Engineer: The target is a DUF3558 domain-containing protein from Nocardia: MFDPCTWIDDATLSKLGYAPESRARSLADIHGEYTFLSCEYKSPDSVYSLNIMSGNRTMAEGRAKFTSDGDQIQDTTIDGRQAMIVREKAGDFCSVVVQDKVGYIDFDRSIASFLITSGPVPERCSGIVDLVKEILPRVGNN

The starting nanobody, numbered sequentially like the target, is: QVQLVESGGGLVQAEGSLRLSCLVSGDNISLFNMGWYRQAPGKQREFVARILNNGFASYADSVRGRFTISKDNSKKTLYLQMGSLQPEDTAVYYCRLMELDSYWGQGTQVTVSS

Computed backbone of the complex, before any changes:
Amino acid sequence: MFDPCTWIDDATLSKLGYAPESRARSLADIHGEYTFLSCEYKSPDSVYSLNIMSGNRTMAEGRAKFTSDGDQIQDTTIDGRQAMIVREKAGDFCSVVVQDKVGYIDFDRSIASFLITSGPVPERCSGIVDLVKEILPRVGNN
Amino acid sequence: QVQLVESGGGLVQAEGSLRLSCLVSGDNISLFNMGWYRQAPGKQREFVARILNNGFASYADSVRGRFTISKDNSKKTLYLQMGSLQPEDTAVYYCRLMELDSYWGQGTQVTVSS
Repeated sequence: MFDPCTWIDDATLSKLGYAPESRARSLADIHGEYTFLSCEYKSPDSVYSLNIMSGNRTMAEGRAKFTSDGDQIQDTTIDGRQAMIVREKAGDFCSVVVQDKVGYIDFDRSIASFLITSGPVPERCSGIVDLVKEILPRVGNN
Repeated sequence: QVQLVESGGGLVQAEGSLRLSCLVSGDNISLFNMGWYRQAPGKQREFVARILNNGFASYADSVRGRFTISKDNSKKTLYLQMGSLQPEDTAVYYCRLMELDSYWGQGTQVTVSS
């Protein structure tokens, strides 16, 4: 299972605009039957936060959960993997969910848009697919 | 078994303030990804604010600058500090815990009079 805290090198995180020293393992286990590994990163200016969760929940189970939550789902393919771009109404965050060998990986990026003082506030999903493509080689083959 | 119980709602004058609380109960519960949502009469439930494990907070445009989300992991409690309240903020406010699945509270009514 991909571990988002230990399998992503510091150079890749820095290239993507995240401080490697901000790395923080997050843990969640409500059901006991699902296994997941979760890690959080922040940009040095604290404008962006990235949470990456790898787990054994299937793409179909993830879709059912997002649909039940009322999220907008856009289906796509990223580097040959089944993927979903998931948007909650009126939020400053976006999830890109990609298929992995045992389940899916969720790349959830948040923007503190009120901290952006120069230029337009980016669309909440802008650039996330490119970020995912940069990390996927560290996940390995599907 | 996970339970979320909201409190702190009530009637308040426009420009007033309220602080909502959400107590989370259950064994081995992480406040990993929590949020506040609201539903006004005849409308769909809408996002208000979200806080992540690392404390990073996100807000809907309509409440940015007026509301502050926070949590206290030791007390298993999520908060929403609401300021500069307006009649359009009148709604039932719901607490949400999202790990693998979403868990919702029963809601607390907030009514803002003009």

Where does it sit?

Analyst: Mainly on target strands carrying Ser26, Phe36, Glu40, Met53, Phe93 and Asp108, and on nearby loops. All three CDRs and some framework residues take part. The structures and binding changes are computed for each variant, not measured.

Engineer: Each variant builds on the incumbent, the best design so far. What about Asn33Gln/Asn53Tyr? In CDR1, Asn33 grazes target Asp108; in CDR2, Asn53 touches target Ser26 and makes a backbone hydrogen bond to Glu40.

Analyst: Predicted binding is essentially unchanged, so the starting design stays. Gln33 only brushes target Asn51 and Asp108, while Tyr53 repeats the old contacts, suggesting its ring fits but adds little.

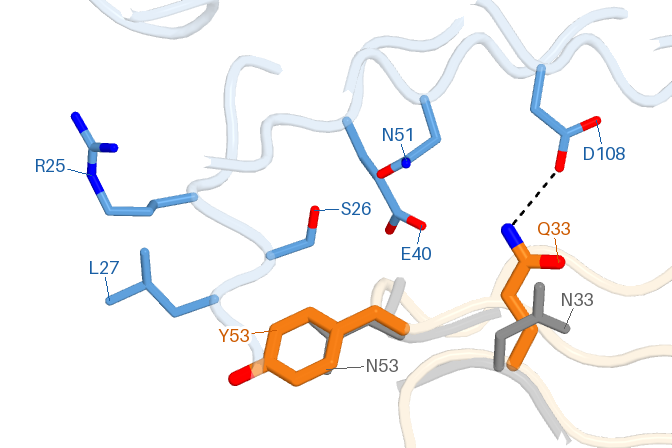
Asn33Gln/Asn53Tyr near target Ser26, Glu40, Asn51 and Asp108, with old side chains gray, new ones orange and target residues blue. In every panel, a dashed line is a polar contact in that particular model; the discussion ignores those that don't recur across predictions.

Engineer: And Leu52Ile/Asp101Gly? Leu52 skims target Glu40, Ser49 and Ser110, while Asp101 in CDR3 forms a salt bridge with target Arg57.

Analyst: Predicted binding is greatly reduced. Ile52 remains marginal, the bridge disappears, and binder Leu100 leaves target Tyr34 and Met53. Glycine's missing charge and added flexibility may unsettle CDR3.

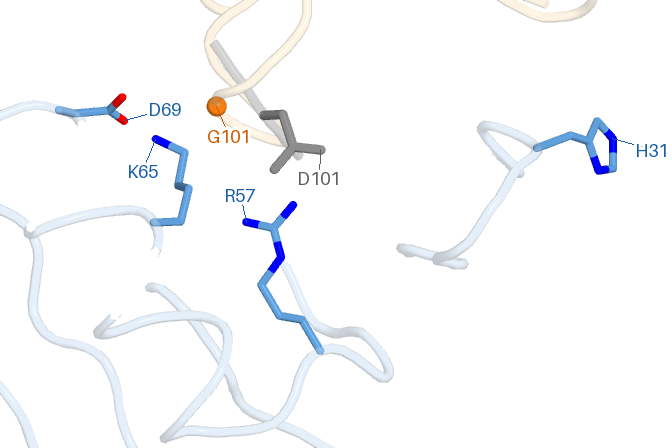
Asp101Gly with target His31, Arg57, Lys65 and Asp69.

Engineer: What does Asn53Leu/Asp101Leu do to those Ser26, Glu40 and Arg57 contacts on the target?

Analyst: It reduces predicted binding. Leu53 keeps Ser26 but loses the Glu40 bond, and Leu101 lies against Arg57 without pairing with its charge. Either loss could matter.

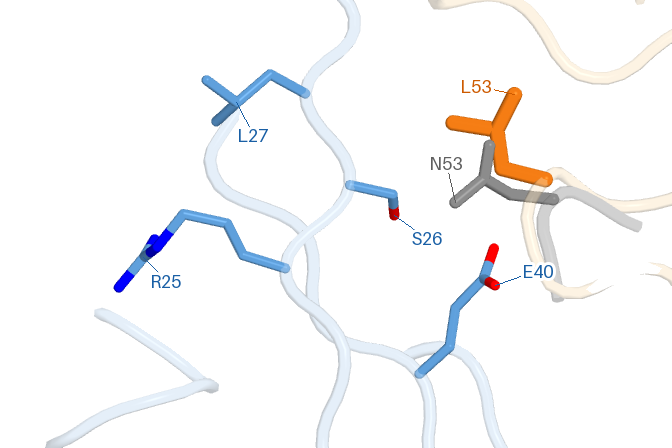
Asn53Leu with target Arg25, Ser26, Leu27 and Glu40.

Engineer: Consider Leu100Lys/Asp101Tyr. Beside the bridging Asp101, Leu100 contacts target His31, Tyr34, Phe36, Met53 and Arg57.

Analyst: The predicted reduction is large, and no reliable pose emerges. Adding a positive charge near target Arg57 while removing a negative one is a plausible cause.

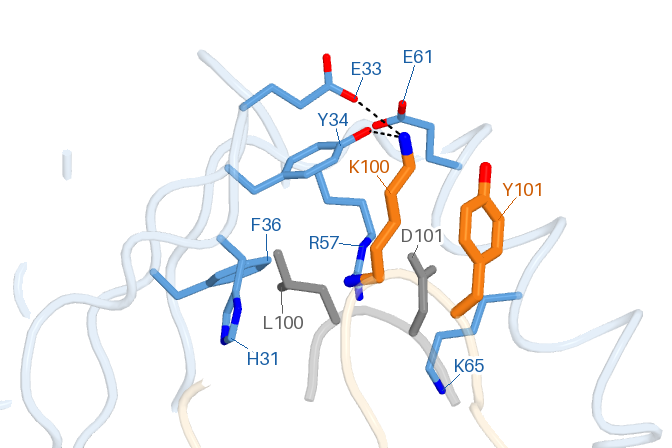
Leu100Lys/Asp101Tyr with target His31, Tyr34, Phe36 and Arg57.

Engineer: How about Asn54Lys/Asp101Glu? Asn54 rests on target Glu40 with a backbone hydrogen bond, and Asp101 pairs with target Arg57.

Analyst: Predicted binding is reduced. Both interactions survive and Lys54 reaches target Ala24, though binder Leu100 loses target Met53. The contacts offer no clear explanation.

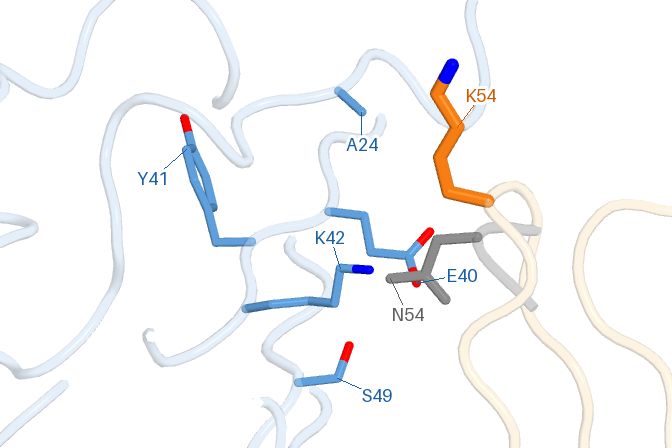
Asn54Lys with target Ala24, Glu40 and Lys42.

Engineer: Take Ser30Thr/Arg96Asn. Ser30 lightly touches target Leu27; Arg96 forms salt bridges with target Asp69 and Glu88, close to the like-charged Lys65.

Analyst: This pair reduces predicted binding. Neither new residue holds a steady contact. The two acids probably favor a long, positive partner despite the nearby lysine.

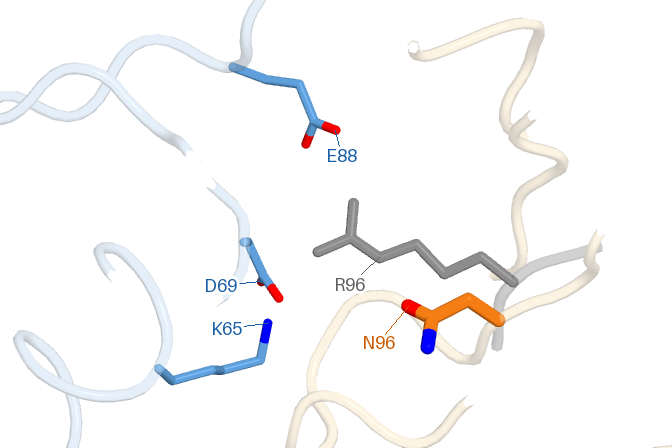
Arg96Asn with target Lys65, Asp69 and Glu88.

Engineer: And Phe32Met/Asn53Arg? Phe32 covers target Ser26, Ala28, Ser38 and Asn51, and Asn53 meets target Ser26 and Glu40.

Analyst: Predicted binding is sharply reduced. Arg53 adds a bond to the backbone of target Arg25, but Met32 touches only Leu27, and binder Arg50 loses its hydrogen bond to target Ser110. Flexible methionine may seat CDR1 poorly.

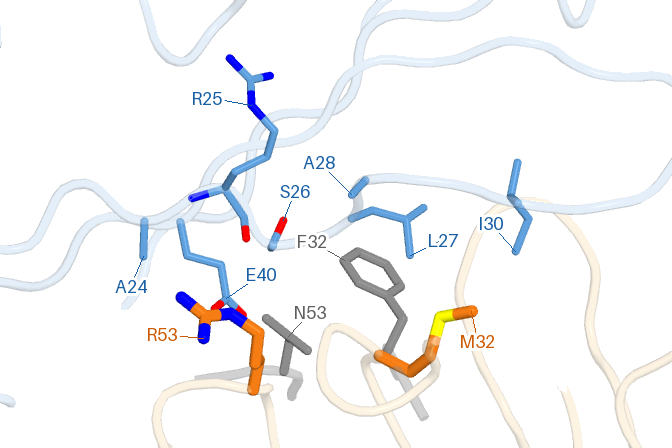
Phe32Met/Asn53Arg with target Arg25, Ser26, Leu27, Ala28 and Glu40.

Engineer: What of Arg50Trp/Asp101Trp? Arg50 lies against target Phe93, pairs with Asp108 and hydrogen-bonds to Ser110; Asp101 holds target Arg57.

Analyst: Here predicted binding is heavily reduced, with no dependable pose. Bulky neutral rings replace both salt-bridging residues, so lost charge and crowding could each contribute.

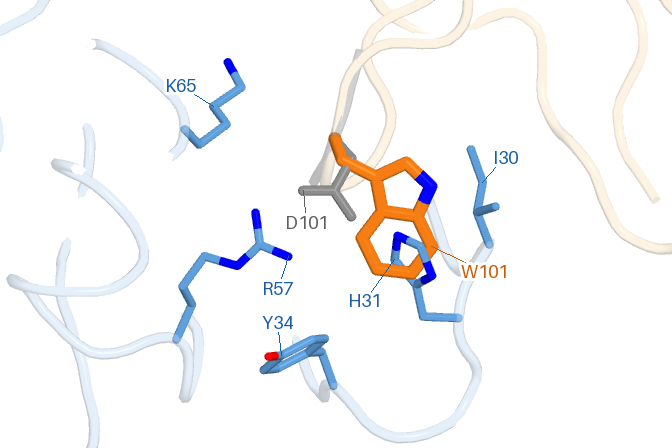
Asp101Trp, overlaid on the earlier design's pose, with target His31, Tyr34, Arg57 and Lys65.

Engineer: Then Phe32Ile/Asn33Ile, replacing the ring over target Ser26 and Ala28 and the asparagine grazing target Asp108?

Analyst: Predicted binding is improved, and this becomes the incumbent. Ile32 sits on target Ser26 and Leu27, while Ile33 only brushes Asn51 and Asp108. The contacts hardly explain the gain, though side chains branched near the backbone might steady CDR1.

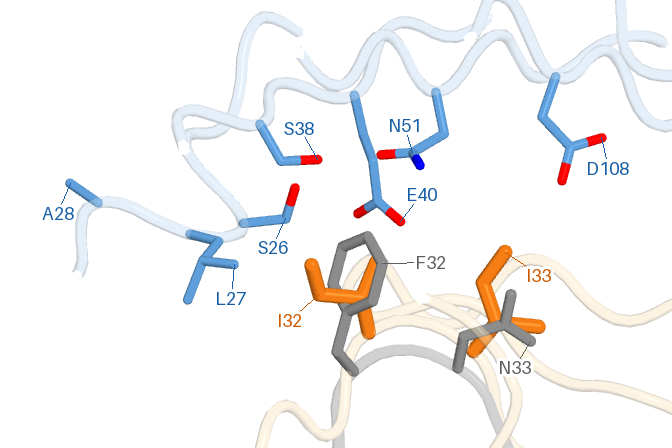
Phe32Ile/Asn33Ile with target Ser26, Leu27, Asn51 and Asp108.

Engineer: What about Leu100Ile/Ser102Asn? Leu100 now touches target His31 and Phe36 and makes a backbone bond to Arg57; Ser102 hydrogen-bonds to target Asp69.

Analyst: Against the new incumbent, predicted binding is reduced. Ile100 contacts target Ala28, Ile30, Phe36 and Met53, but Asn102 loses the Asp69 bond and binder Arg96 loses its bridge to target Glu88. Those polar losses may outweigh the added packing.

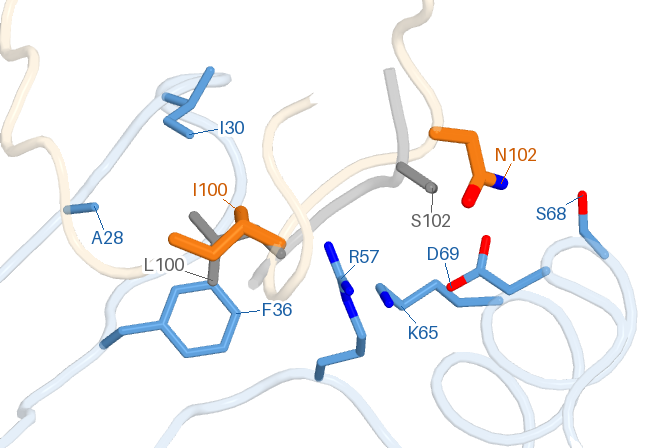
Leu100Ile/Ser102Asn with target Ile30, Phe36, Arg57 and Asp69.

Engineer: And Asn53Leu/Asn54Ser? Asn53 still meets target Ser26 and Glu40, and Asn54 now bonds to target Glu40, Lys42 and Ser49.

Analyst: The pair improves predicted binding and is carried forward. Leu53 reaches target Ala24 and this time keeps the Glu40 backbone bond. Ser54 adds a side-chain bond to Glu40, whose carboxylate plausibly suits a small hydroxyl. Leu53 also appeared in a weaker variant, so context seems to matter.

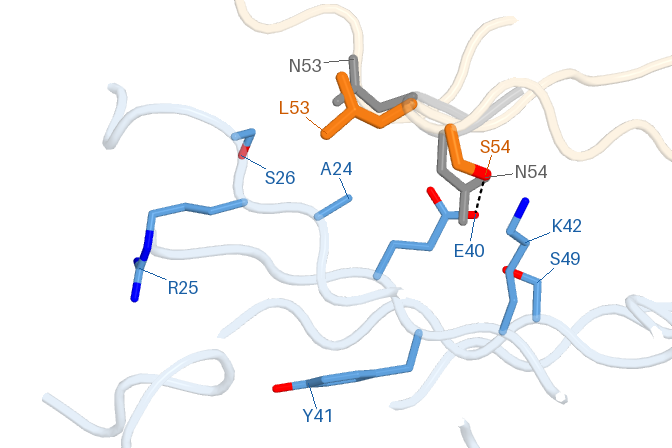
Asn53Leu/Asn54Ser with target Ala24, Ser26, Glu40 and Lys42.

Engineer: How does Ile32Val/Ser54Pro fare? Ile32 now contacts target Ser26, Phe36 and Met53, and Ser54 bonds to target Glu40.

Analyst: Predicted binding is much reduced, leaving no trustworthy pose. Proline has neither a backbone NH nor a hydroxyl to offer Glu40, and valine may fall short of isoleucine's reach.

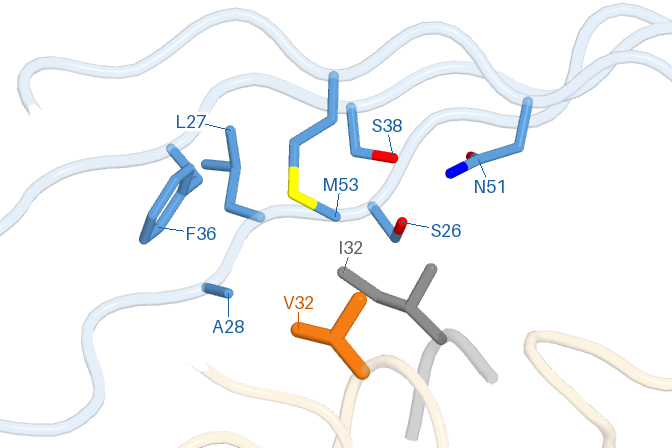
Ile32Val with target Ser26, Phe36 and Met53.

Engineer: And Ser58Pro/Ser102Ala? Ser58 in CDR2 leans on target Phe93, and Ser102 bonds to target Asp69.

Analyst: A large predicted reduction follows, and the pose is uncertain. Alanine cannot make that side-chain bond, and proline may distort the binder's strand.

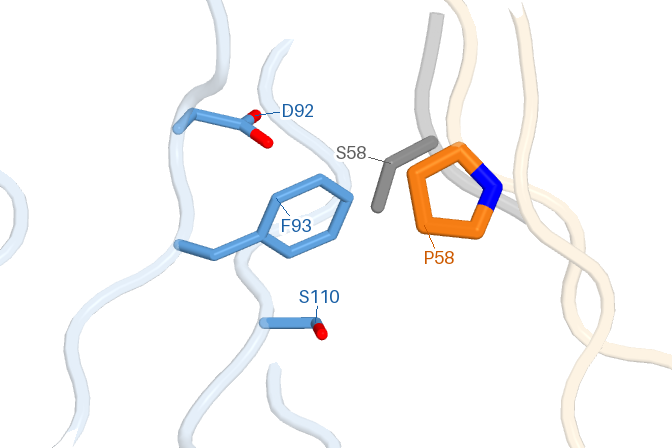
Ser58Pro with target Asp92, Phe93 and Ser110.

Engineer: Consider Asn28His/Phe56Val. Asn28 skims target Asp29 and His31; Phe56 nestles among target Lys42, Val47, Tyr48, Ser49, Ser110, Ile111 and Ala112.

Analyst: Predicted binding is strongly reduced. The pose shifts, His28 stays peripheral, and Val56 touches only target Glu40. Valine is probably too small to fill the ring's place.

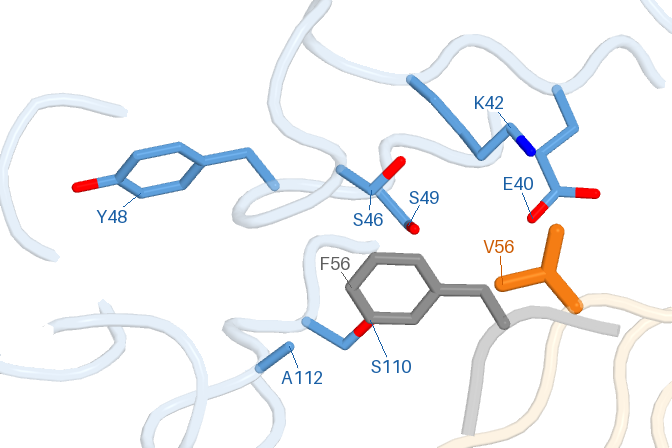
Phe56Val with target Glu40, Lys42, Tyr48, Ser110 and Ala112.

Engineer: What about Ile32Leu/Ser58Glu? Ile32 meets target Ser26, Phe36 and Met53, and Ser58 meets target Phe93.

Analyst: These greatly reduce predicted binding. Leu32 contacts only target Ser38. Glu58 bonds to target Ser110 but sits near the negative Asp92, and binder Leu53 loses its bond to target Glu40. Repulsion and altered branching are both plausible causes.

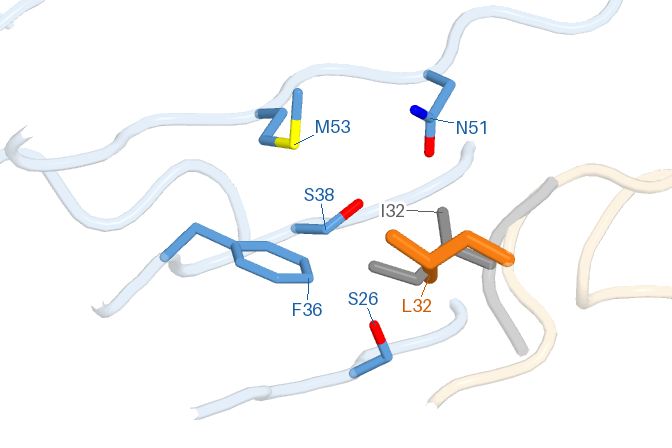
Ile32Leu with target Ser26, Phe36, Ser38 and Met53.

Engineer: And Glu99Leu/Leu100Gln? Glu99 touches target His31 and Phe36, close to the like-charged Asp29; Leu100 lies against target Tyr34, Phe36, Met53 and Arg57.

Analyst: Predicted binding is improved, and both replacements stay. Leu99 rests on target Ala28 and Phe36, presumably relieving repulsion. Gln100 retains packing on Phe36 and Met53 while hydrogen-bonding to the backbone of target Arg57 and Tyr104, which leucine's side chain cannot do. Either replacement may drive the gain.

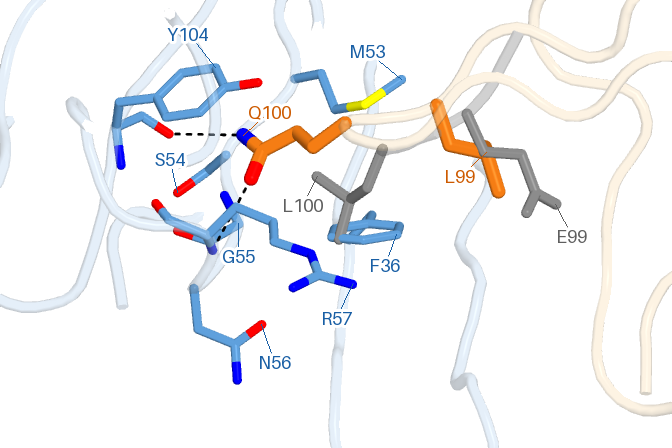
Glu99Leu/Leu100Gln with target Phe36, Met53, Arg57 and Tyr104.

Engineer: Which design is best overall?

Analyst: The one carrying Phe32Ile/Asn33Ile/Asn53Leu/Asn54Ser/Glu99Leu/Leu100Gln, with a confidently modelled interface and predicted binding greatly improved over the start: QVQLVESGGGLVQAEGSLRLSCLVSGDNISLIIMGWYRQAPGKQREFVARILLSGFASYADSVRGRFTISKDNSKKTLYLQMGSLQPEDTAVYYCRLMLQDSYWGQGTQVTVSS

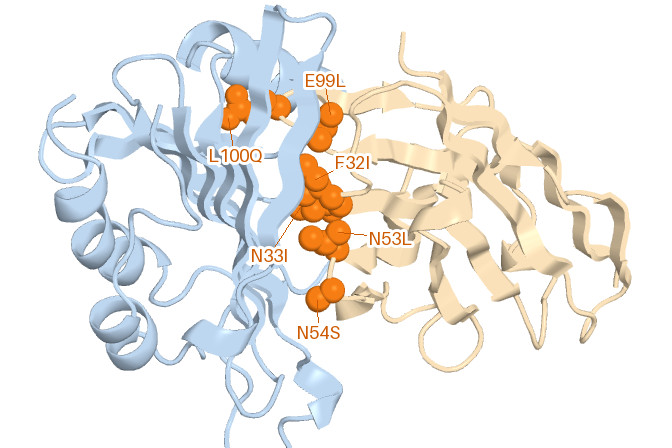
The final complex, target pale blue and binder pale orange, with side chains that differ from the start as orange spheres.

Engineer: What does this target want from a binder?

Analyst: Replacements came in pairs, so individual roles are inferred. The predictions favor keeping binder Arg50 against target Asp108, Arg96 against Asp69 and Glu88, and Asp101 against Arg57. They favor a large ring at binder position 56, and small hydroxyls at 54 and 102 for target Glu40 and Asp69.

Along the target's strands, they favor isoleucine at binder positions 32 and 33, leucine at 53 and 99, and glutamine at 100 to combine packing with hydrogen bonds. They disfavor variants that lose salt bridges, shrink Phe56, put proline at 54 or 58, or place acids near target Asp29 or Asp92. Even conservative replacements of binder Ile32 or Asp101 appear only in variants with reduced predicted binding.